# A nanobody against a Lachnospiraceae ubiquitin-like domain

The surface this nanobody covered was the edge of a β-strand and the face of the neighbouring helix, on a ubiquitin-like domain-containing protein from Lachnospiraceae. All structures and binding changes here came from a computational model judging predicted interfaces, and none was measured.

Target sequence: MENIIVTVTDEAGHFSYDIEVSTKLEMNKLLNDIVEALNGYNPELFLNALRYEVVCIRTNRIIGSGDTLEDAGIWNGDILVLKRKESTYE

Starting nanobody: QVQLVQSGGGLVQAGGSLRLSCAASVRWHENMVMGWYRQAPGKQRELVADITSSDITKYADSGKGRFTISRDNAKNTVYLQMNRLKPEDTAVYYCHASYYGRVIITAWGQGTQVTVSS

Predicted structure:
Amino acid sequence: MENIIVTVTDEAGHFSYDIEVSTKLEMNKLLNDIVEALNGYNPELFLNALRYEVVCIRTNRIIGSGDTLEDAGIWNGDILVLKRKESTYE
Amino acid sequence: QVQLVQSGGGLVQAGGSLRLSCAASVRWHENMVMGWYRQAPGKQRELVADITSSDITKYADSGKGRFTISRDNAKNTVYLQMNRLKPEDTAVYYCHASYYGRVIITAWGQGTQVTVSS
Repeated sequence: MENIIVTVTDEAGHFSYDIEVSTKLEMNKLLNDIVEALNGYNPELFLNALRYEVVCIRTNRIIGSGDTLEDAGIWNGDILVLKRKESTYE
Repeated sequence: QVQLVQSGGGLVQAGGSLRLSCAASVRWHENMVMGWYRQAPGKQRELVADITSSDITKYADSGKGRFTISRDNAKNTVYLQMNRLKPEDTAVYYCHASYYGRVIITAWGQGTQVTVSS
């Protein structure tokens, strides 16, 4: 299974969308694709991919920028949170 | 947040009709599809019908010939007319709006119960 559906939300709960995503893309590219699509769907969001890391609620772990969803063991139906990075030394 | 507000569900006798409505908070895009999924207890959510911004429709076999999807672009609203309802149509019906970009993004309505009594 190359594509799964995950729910993507922000830490504050301002948005929540189901996103069909490839499990084979590295997170840095996948996050860019997600943010670009979110900004296109709802232009009031103005998200910047560089400011976020992705945390899976079920595992309570950050998905590394070089990892795929498959590498991180993400399942269909998981919730991924766009968590604001620390701005210092990033 | 894209919001989808559903109306029109309820209890109906077999053979009856219902019309579901779903109003979206965003304008239709050429890359958007709106429509309906349904989920009966213990079953997976399944497609019922979709419609594109160009009025291209797709129907699941279970409702083909009985269900009609339509849209009113001026109101950002889609409608599902369900005729000759059967007890097996009993489910929670979810409106969706899907954006087909580099990834597919879906917003869901709150769901509305449709119950068809025999």

Residues are numbered sequentially along each chain, with no antibody numbering scheme. In the starting model, the binder's CDR3 paired backbone to backbone with target D18 and E20 and reached across to the helix, from D33 to Y41. The binder's N-terminus lay beside target F15 to Y17. Each trial mutated the best design so far, the incumbent, and was compared with it.

## CDR3 across the helix and strand

Trial 1 changed G to Y at position 101, where the glycine had no stable contact with the target. With the tyrosine in place, predicted binding was about the same as the incumbent's. The ring lay against target E36 and A37, and binder R102 gained a salt bridge to target D33, but hydrogen bonds to target Y17 and Y41 disappeared. Gains and losses may have cancelled, and the incumbent stayed.

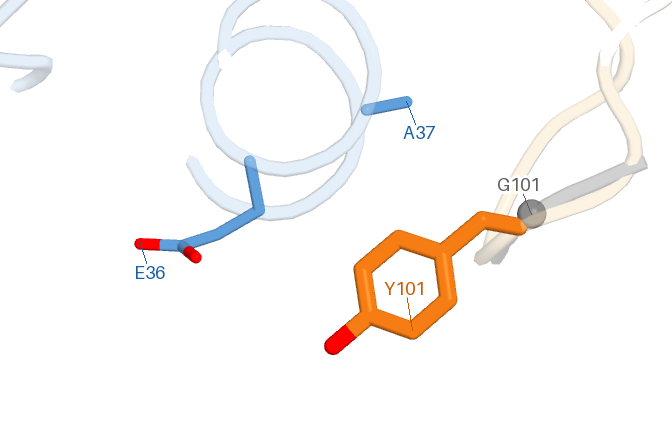
G to Y at position 101 beside target E36 and A37, with the old side chain gray, the new one orange and target residues blue. Throughout, dashed lines are the polar contacts of just the one model drawn; the text follows the consensus of the predictions, so the two can differ.

Trial 2 changed Y to Q at position 99, whose ring rested against target G40 and Y41. The variant showed greatly reduced predicted binding and was dropped. It could not be placed reliably on the target. I suspect the end of the helix needed a broad, flat partner, which a flexible, polar glutamine could not supply.

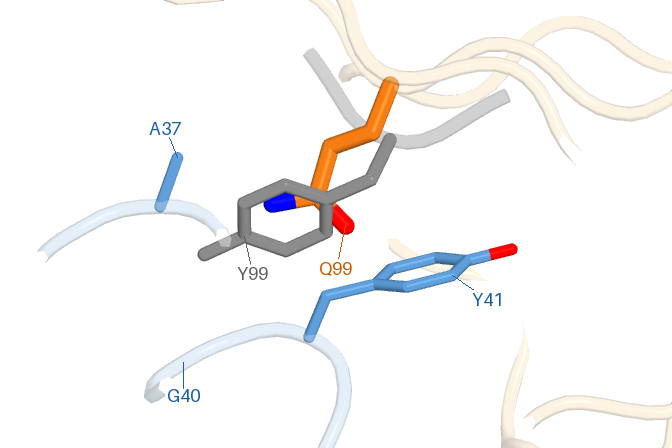
Y to Q at position 99, with target A37, G40 and Y41.

Trial 3 changed T to Y at position 106, where the threonine offered only a backbone hydrogen bond to target D18. My read of the prediction was a probable gain in affinity, and this became the incumbent. The tyrosine kept that bond, lay across target I5, D18 and E20, and hydrogen-bonded to E20. Covering the sheet's face apparently outweighed losses elsewhere, including the bond from binder W108 to target D18.

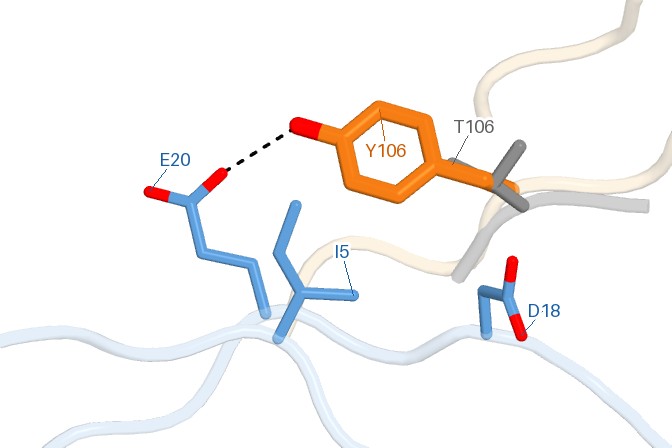
T to Y at position 106, with target I5, D18 and E20.

Trial 4 combined G to V at position 101 with V to Y at position 103. The glycine grazed target A37, while the valine sat among target I19, V21, D33 and I34. The takeaway was that predicted binding deteriorated sharply, so neither was kept. The nanobody shifted, binder V101 found no lasting contact, and binder Y103 retained only target I19 from that group, adding a backbone bond to E20. Crowding at 103 was plausible, but the pair could not separate the causes.

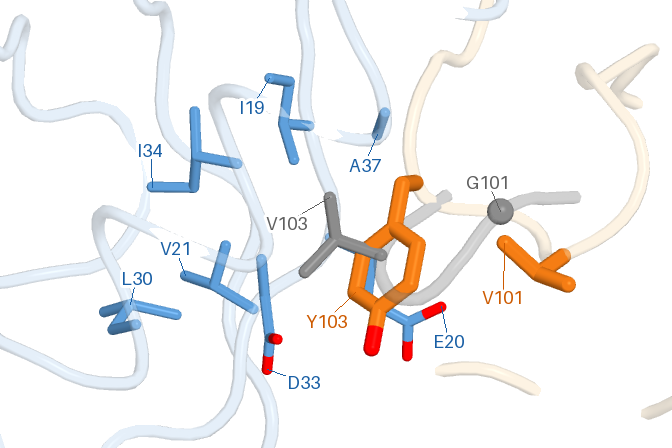
G to V at position 101 and V to Y at position 103, with target I19, V21, D33, I34 and A37.

## CDR1 and CDR3 at the end of the helix

Trial 5 paired H to I at position 29 with Y to Q at position 99. The histidine touched target Y41 and hydrogen-bonded to the backbone of G40 and Y41, while the tyrosine covered target A37, G40 and Y41. The pair was likely very detrimental to binding in the model and was discarded. No dependable complex emerged. The glutamine had done this alone, so the isoleucine's effect remained unknown.

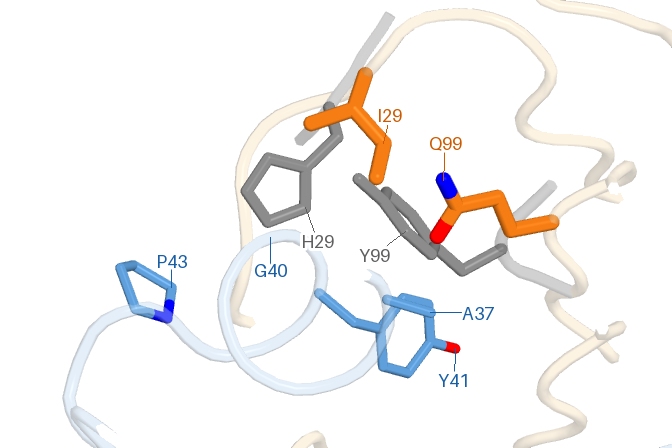
H to I at position 29 and Y to Q at position 99, with target A37, G40, Y41 and P43.

Trial 6 paired H to N at position 29, replacing that same histidine, with A to V at position 97, where the alanine brushed target Y41. With both in place, predicted binding was stronger than the incumbent's, and both were carried forward. The asparagine only skimmed target G40, and the valine still touched Y41 lightly. Binder R102 gained a salt bridge to target D33, but the local contacts did not explain the gain, and neither mutation could be credited alone.

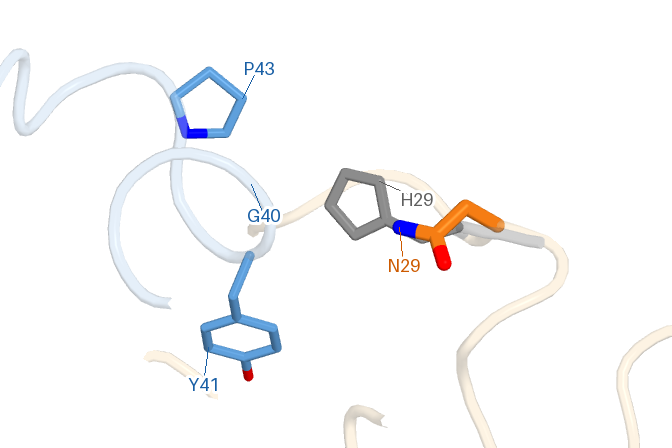
H to N at position 29, with target G40, Y41 and P43.

## The sheet face and the helix flank

Trial 7 changed Y to M at position 106, where the ring covered target I5, D18 and E20. The variant showed essentially unchanged predicted binding, so the tyrosine stayed. Methionine covered the same residues and reached target I19, without the hydrogen bond to E20. This suggested that coverage by a long side chain mattered more than the hydroxyl.

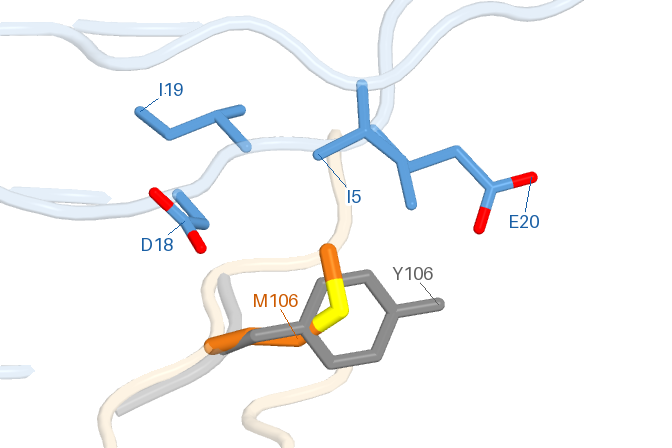
Y to M at position 106, with target I5, D18, I19 and E20.

Trial 8 returned to G to Y at position 101, the glycine still lacking a persistent contact. My read was probably no real difference in predicted affinity, and the glycine remained. The ring again met target E36 and A37, while binder R102 lost its salt bridge to E36. Extra contact here seemed to buy little.

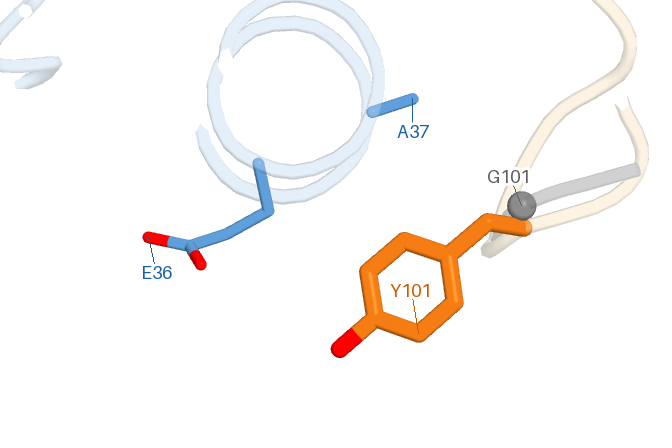
G to Y at position 101, with target E36 and A37.

Trial 9 changed V to Y at position 103 alone, where the valine nestled against target I19, D33 and I34. The takeaway was a steep fall in predicted binding, and the valine was retained. The model found no convincing arrangement. The space between strand and helix was probably too tight for a ring, which could also account for trial 4.

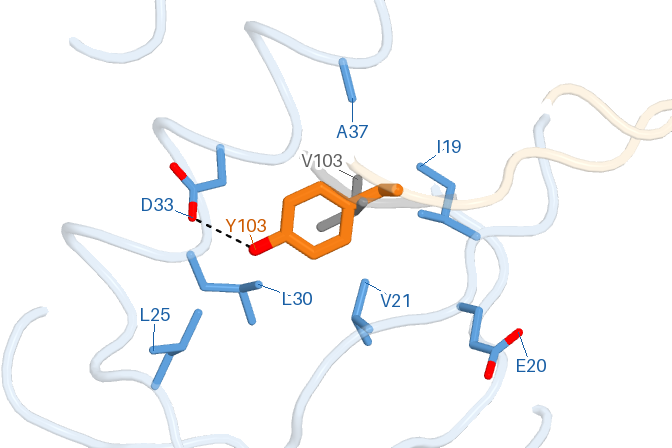
V to Y at position 103, with target I19, V21, L30, D33 and A37.

Trial 10 combined M to T at position 32 with Y to T at position 106. The methionine leaned on target Y41, and the tyrosine spanned target I5, D18 and E20. The pair was predicted to be detrimental relative to the incumbent and was set aside. Binder T32 made no consistent contact, and binder T106 kept only the backbone bond to target D18. The reversal at 106 might have sufficed, so the cost at 32 was unresolved.

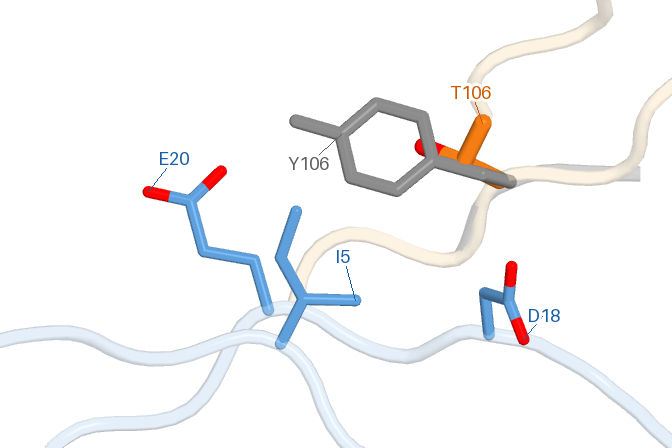
Y to T at position 106, with target I5, D18 and E20.

## The CDR3 strand and the groove beside it

Trial 11 changed I to K at position 105, which filled a groove lined by target Y17, I19, A37, L38 and Y41. With lysine in place, predicted binding was far weaker, and the incumbent stood. The nanobody adopted a different pose, with the lysine holding no regular contact. Burying a charge among those largely nonpolar residues was presumably too costly.

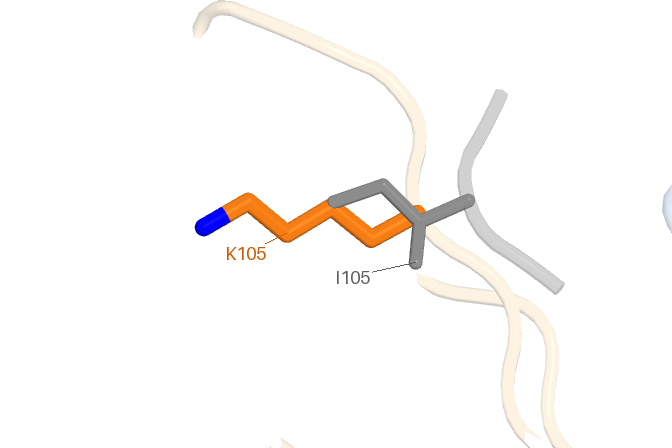
I to K at position 105, with the old binder laid onto the new pose and no target residue close enough to draw.

Trial 12 changed I to Y at position 104, which met target E20 through both side-chain packing and a backbone hydrogen bond. The variant showed much poorer predicted binding and was not kept. The backbone bond survived, but the packing against E20 went, as did that of binder R102 against target E36. These modest changes hardly explained so large a loss, though β-branched isoleucine may have helped hold the strand in shape.

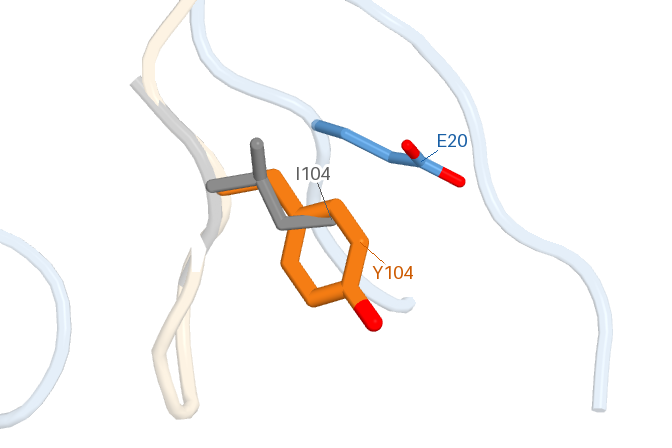
I to Y at position 104, with target E20.

Trial 13 changed I to Y at position 105, the isoleucine in the groove between target Y17 and the helix. My read of the prediction was a probable large loss in affinity, so isoleucine stayed. No trustworthy pose was found. Taken with the lysine, this suggested that the groove required a side chain both nonpolar and compact.

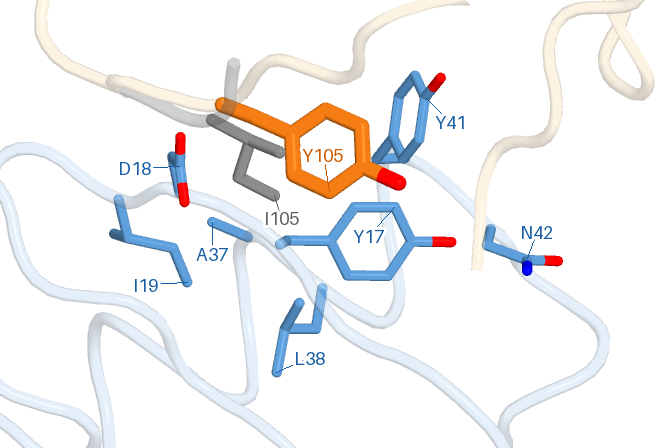
I to Y at position 105, with the variant laid onto the earlier design's pose beside target Y17, I19, A37, L38 and Y41.

Trial 14 changed A to S at position 107, where the alanine had only glancing contact with target Y41. The takeaway was that predicted binding improved, making this the incumbent. The serine fitted against target Y17 and Y41 and hydrogen-bonded to Y41. Binder Q1 also engaged target S16 and Y17, while binder V26 loosened from target Y41 and N42. A small hydroxyl probably supplied a polar partner without crowding the rings.

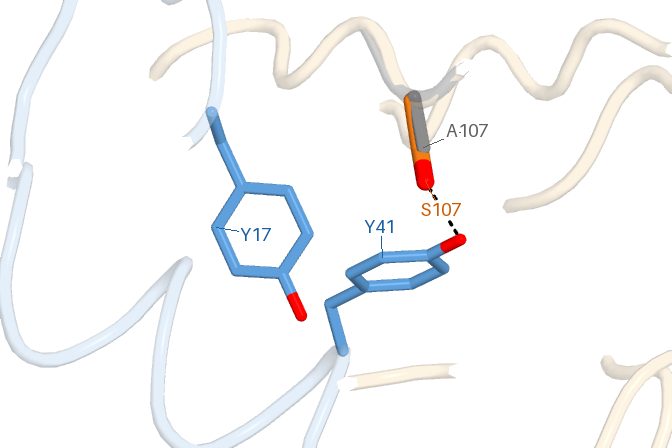
A to S at position 107, with target Y17 and Y41.

## CDR1 and the sheet face

Trial 15 changed W to M at position 28, where the tryptophan had no sustained contact with the target. The mutation was likely neutral for predicted binding and was not adopted. Methionine made no contact either, consistent with a position outside the interface, although binder R102 lost its salt bridge to target D33.

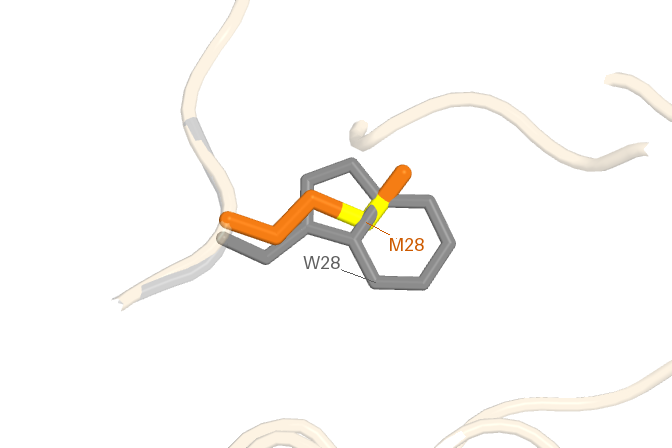
W to M at position 28, with no target residue close enough to draw.

Trial 16 changed Y to T at position 106 alone, replacing the ring over target I5, D18 and E20. With threonine in place, predicted binding was weaker than the incumbent's, and the tyrosine stayed. Only the backbone bond to target D18 remained there, and binder S107 lost its packing against target Y17 and Y41. Threonine again seemed too short to cover the sheet.

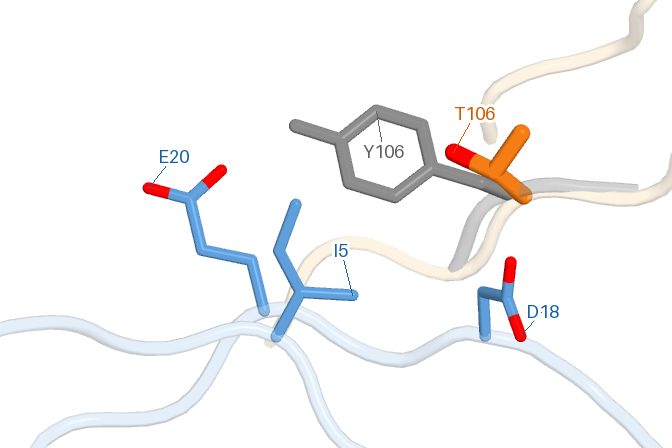
Y to T at position 106, with target I5, D18 and E20.

Trial 17 changed V to A at position 26, where the valine lightly touched target Y41 and P43. The variant showed reduced predicted binding and was rejected. Alanine made no lasting contact. Even that marginal packing may have helped, or the valine may have supported the shape of CDR1.

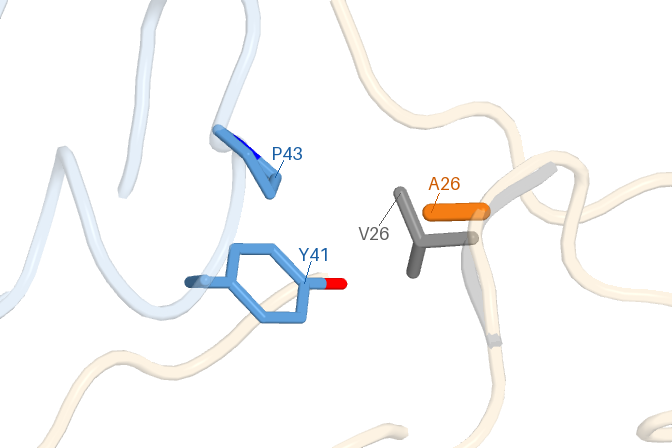
V to A at position 26, with target Y41 and P43.

## The whole interface

The best design came from trial 14 and carried H to N at position 29, A to V at position 97, T to Y at position 106 and A to S at position 107. Its predicted binding was far better than the starting design's, with moderate confidence in the modelled interface.

Final nanobody: QVQLVQSGGGLVQAGGSLRLSCAASVRWNENMVMGWYRQAPGKQRELVADITSSDITKYADSGKGRFTISRDNAKNTVYLQMNRLKPEDTAVYYCHVSYYGRVIIYSWGQGTQVTVSS

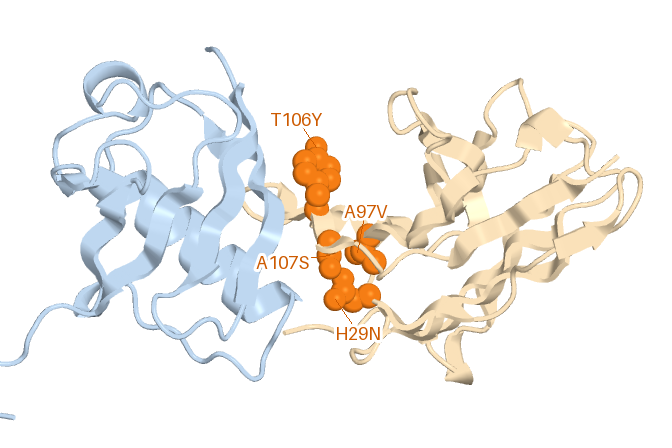
The whole final complex, with the target pale blue, the binder pale orange and side chains that differ from the start as orange spheres.

The predictions favored a CDR3 paired with the target's strand at D18 and E20, with compact aliphatic side chains, V103 and I105, tucked between strand and helix. They preferred isoleucine to tyrosine at binder position 104, and a long side chain at 106, tyrosine or methionine, over target I5, D18 and E20. Around target Y41, they favored binder Y99, a small hydroxyl at 107 and valine at 26. Binder N29 and V97 helped as a pair, while the substitutions tried singly at 28 and 101 added nothing.

The changes to avoid, by these predictions, were tyrosine at binder positions 103 to 105, a charge in the groove at 105, glutamine at 99, and short replacements at 26 or 106.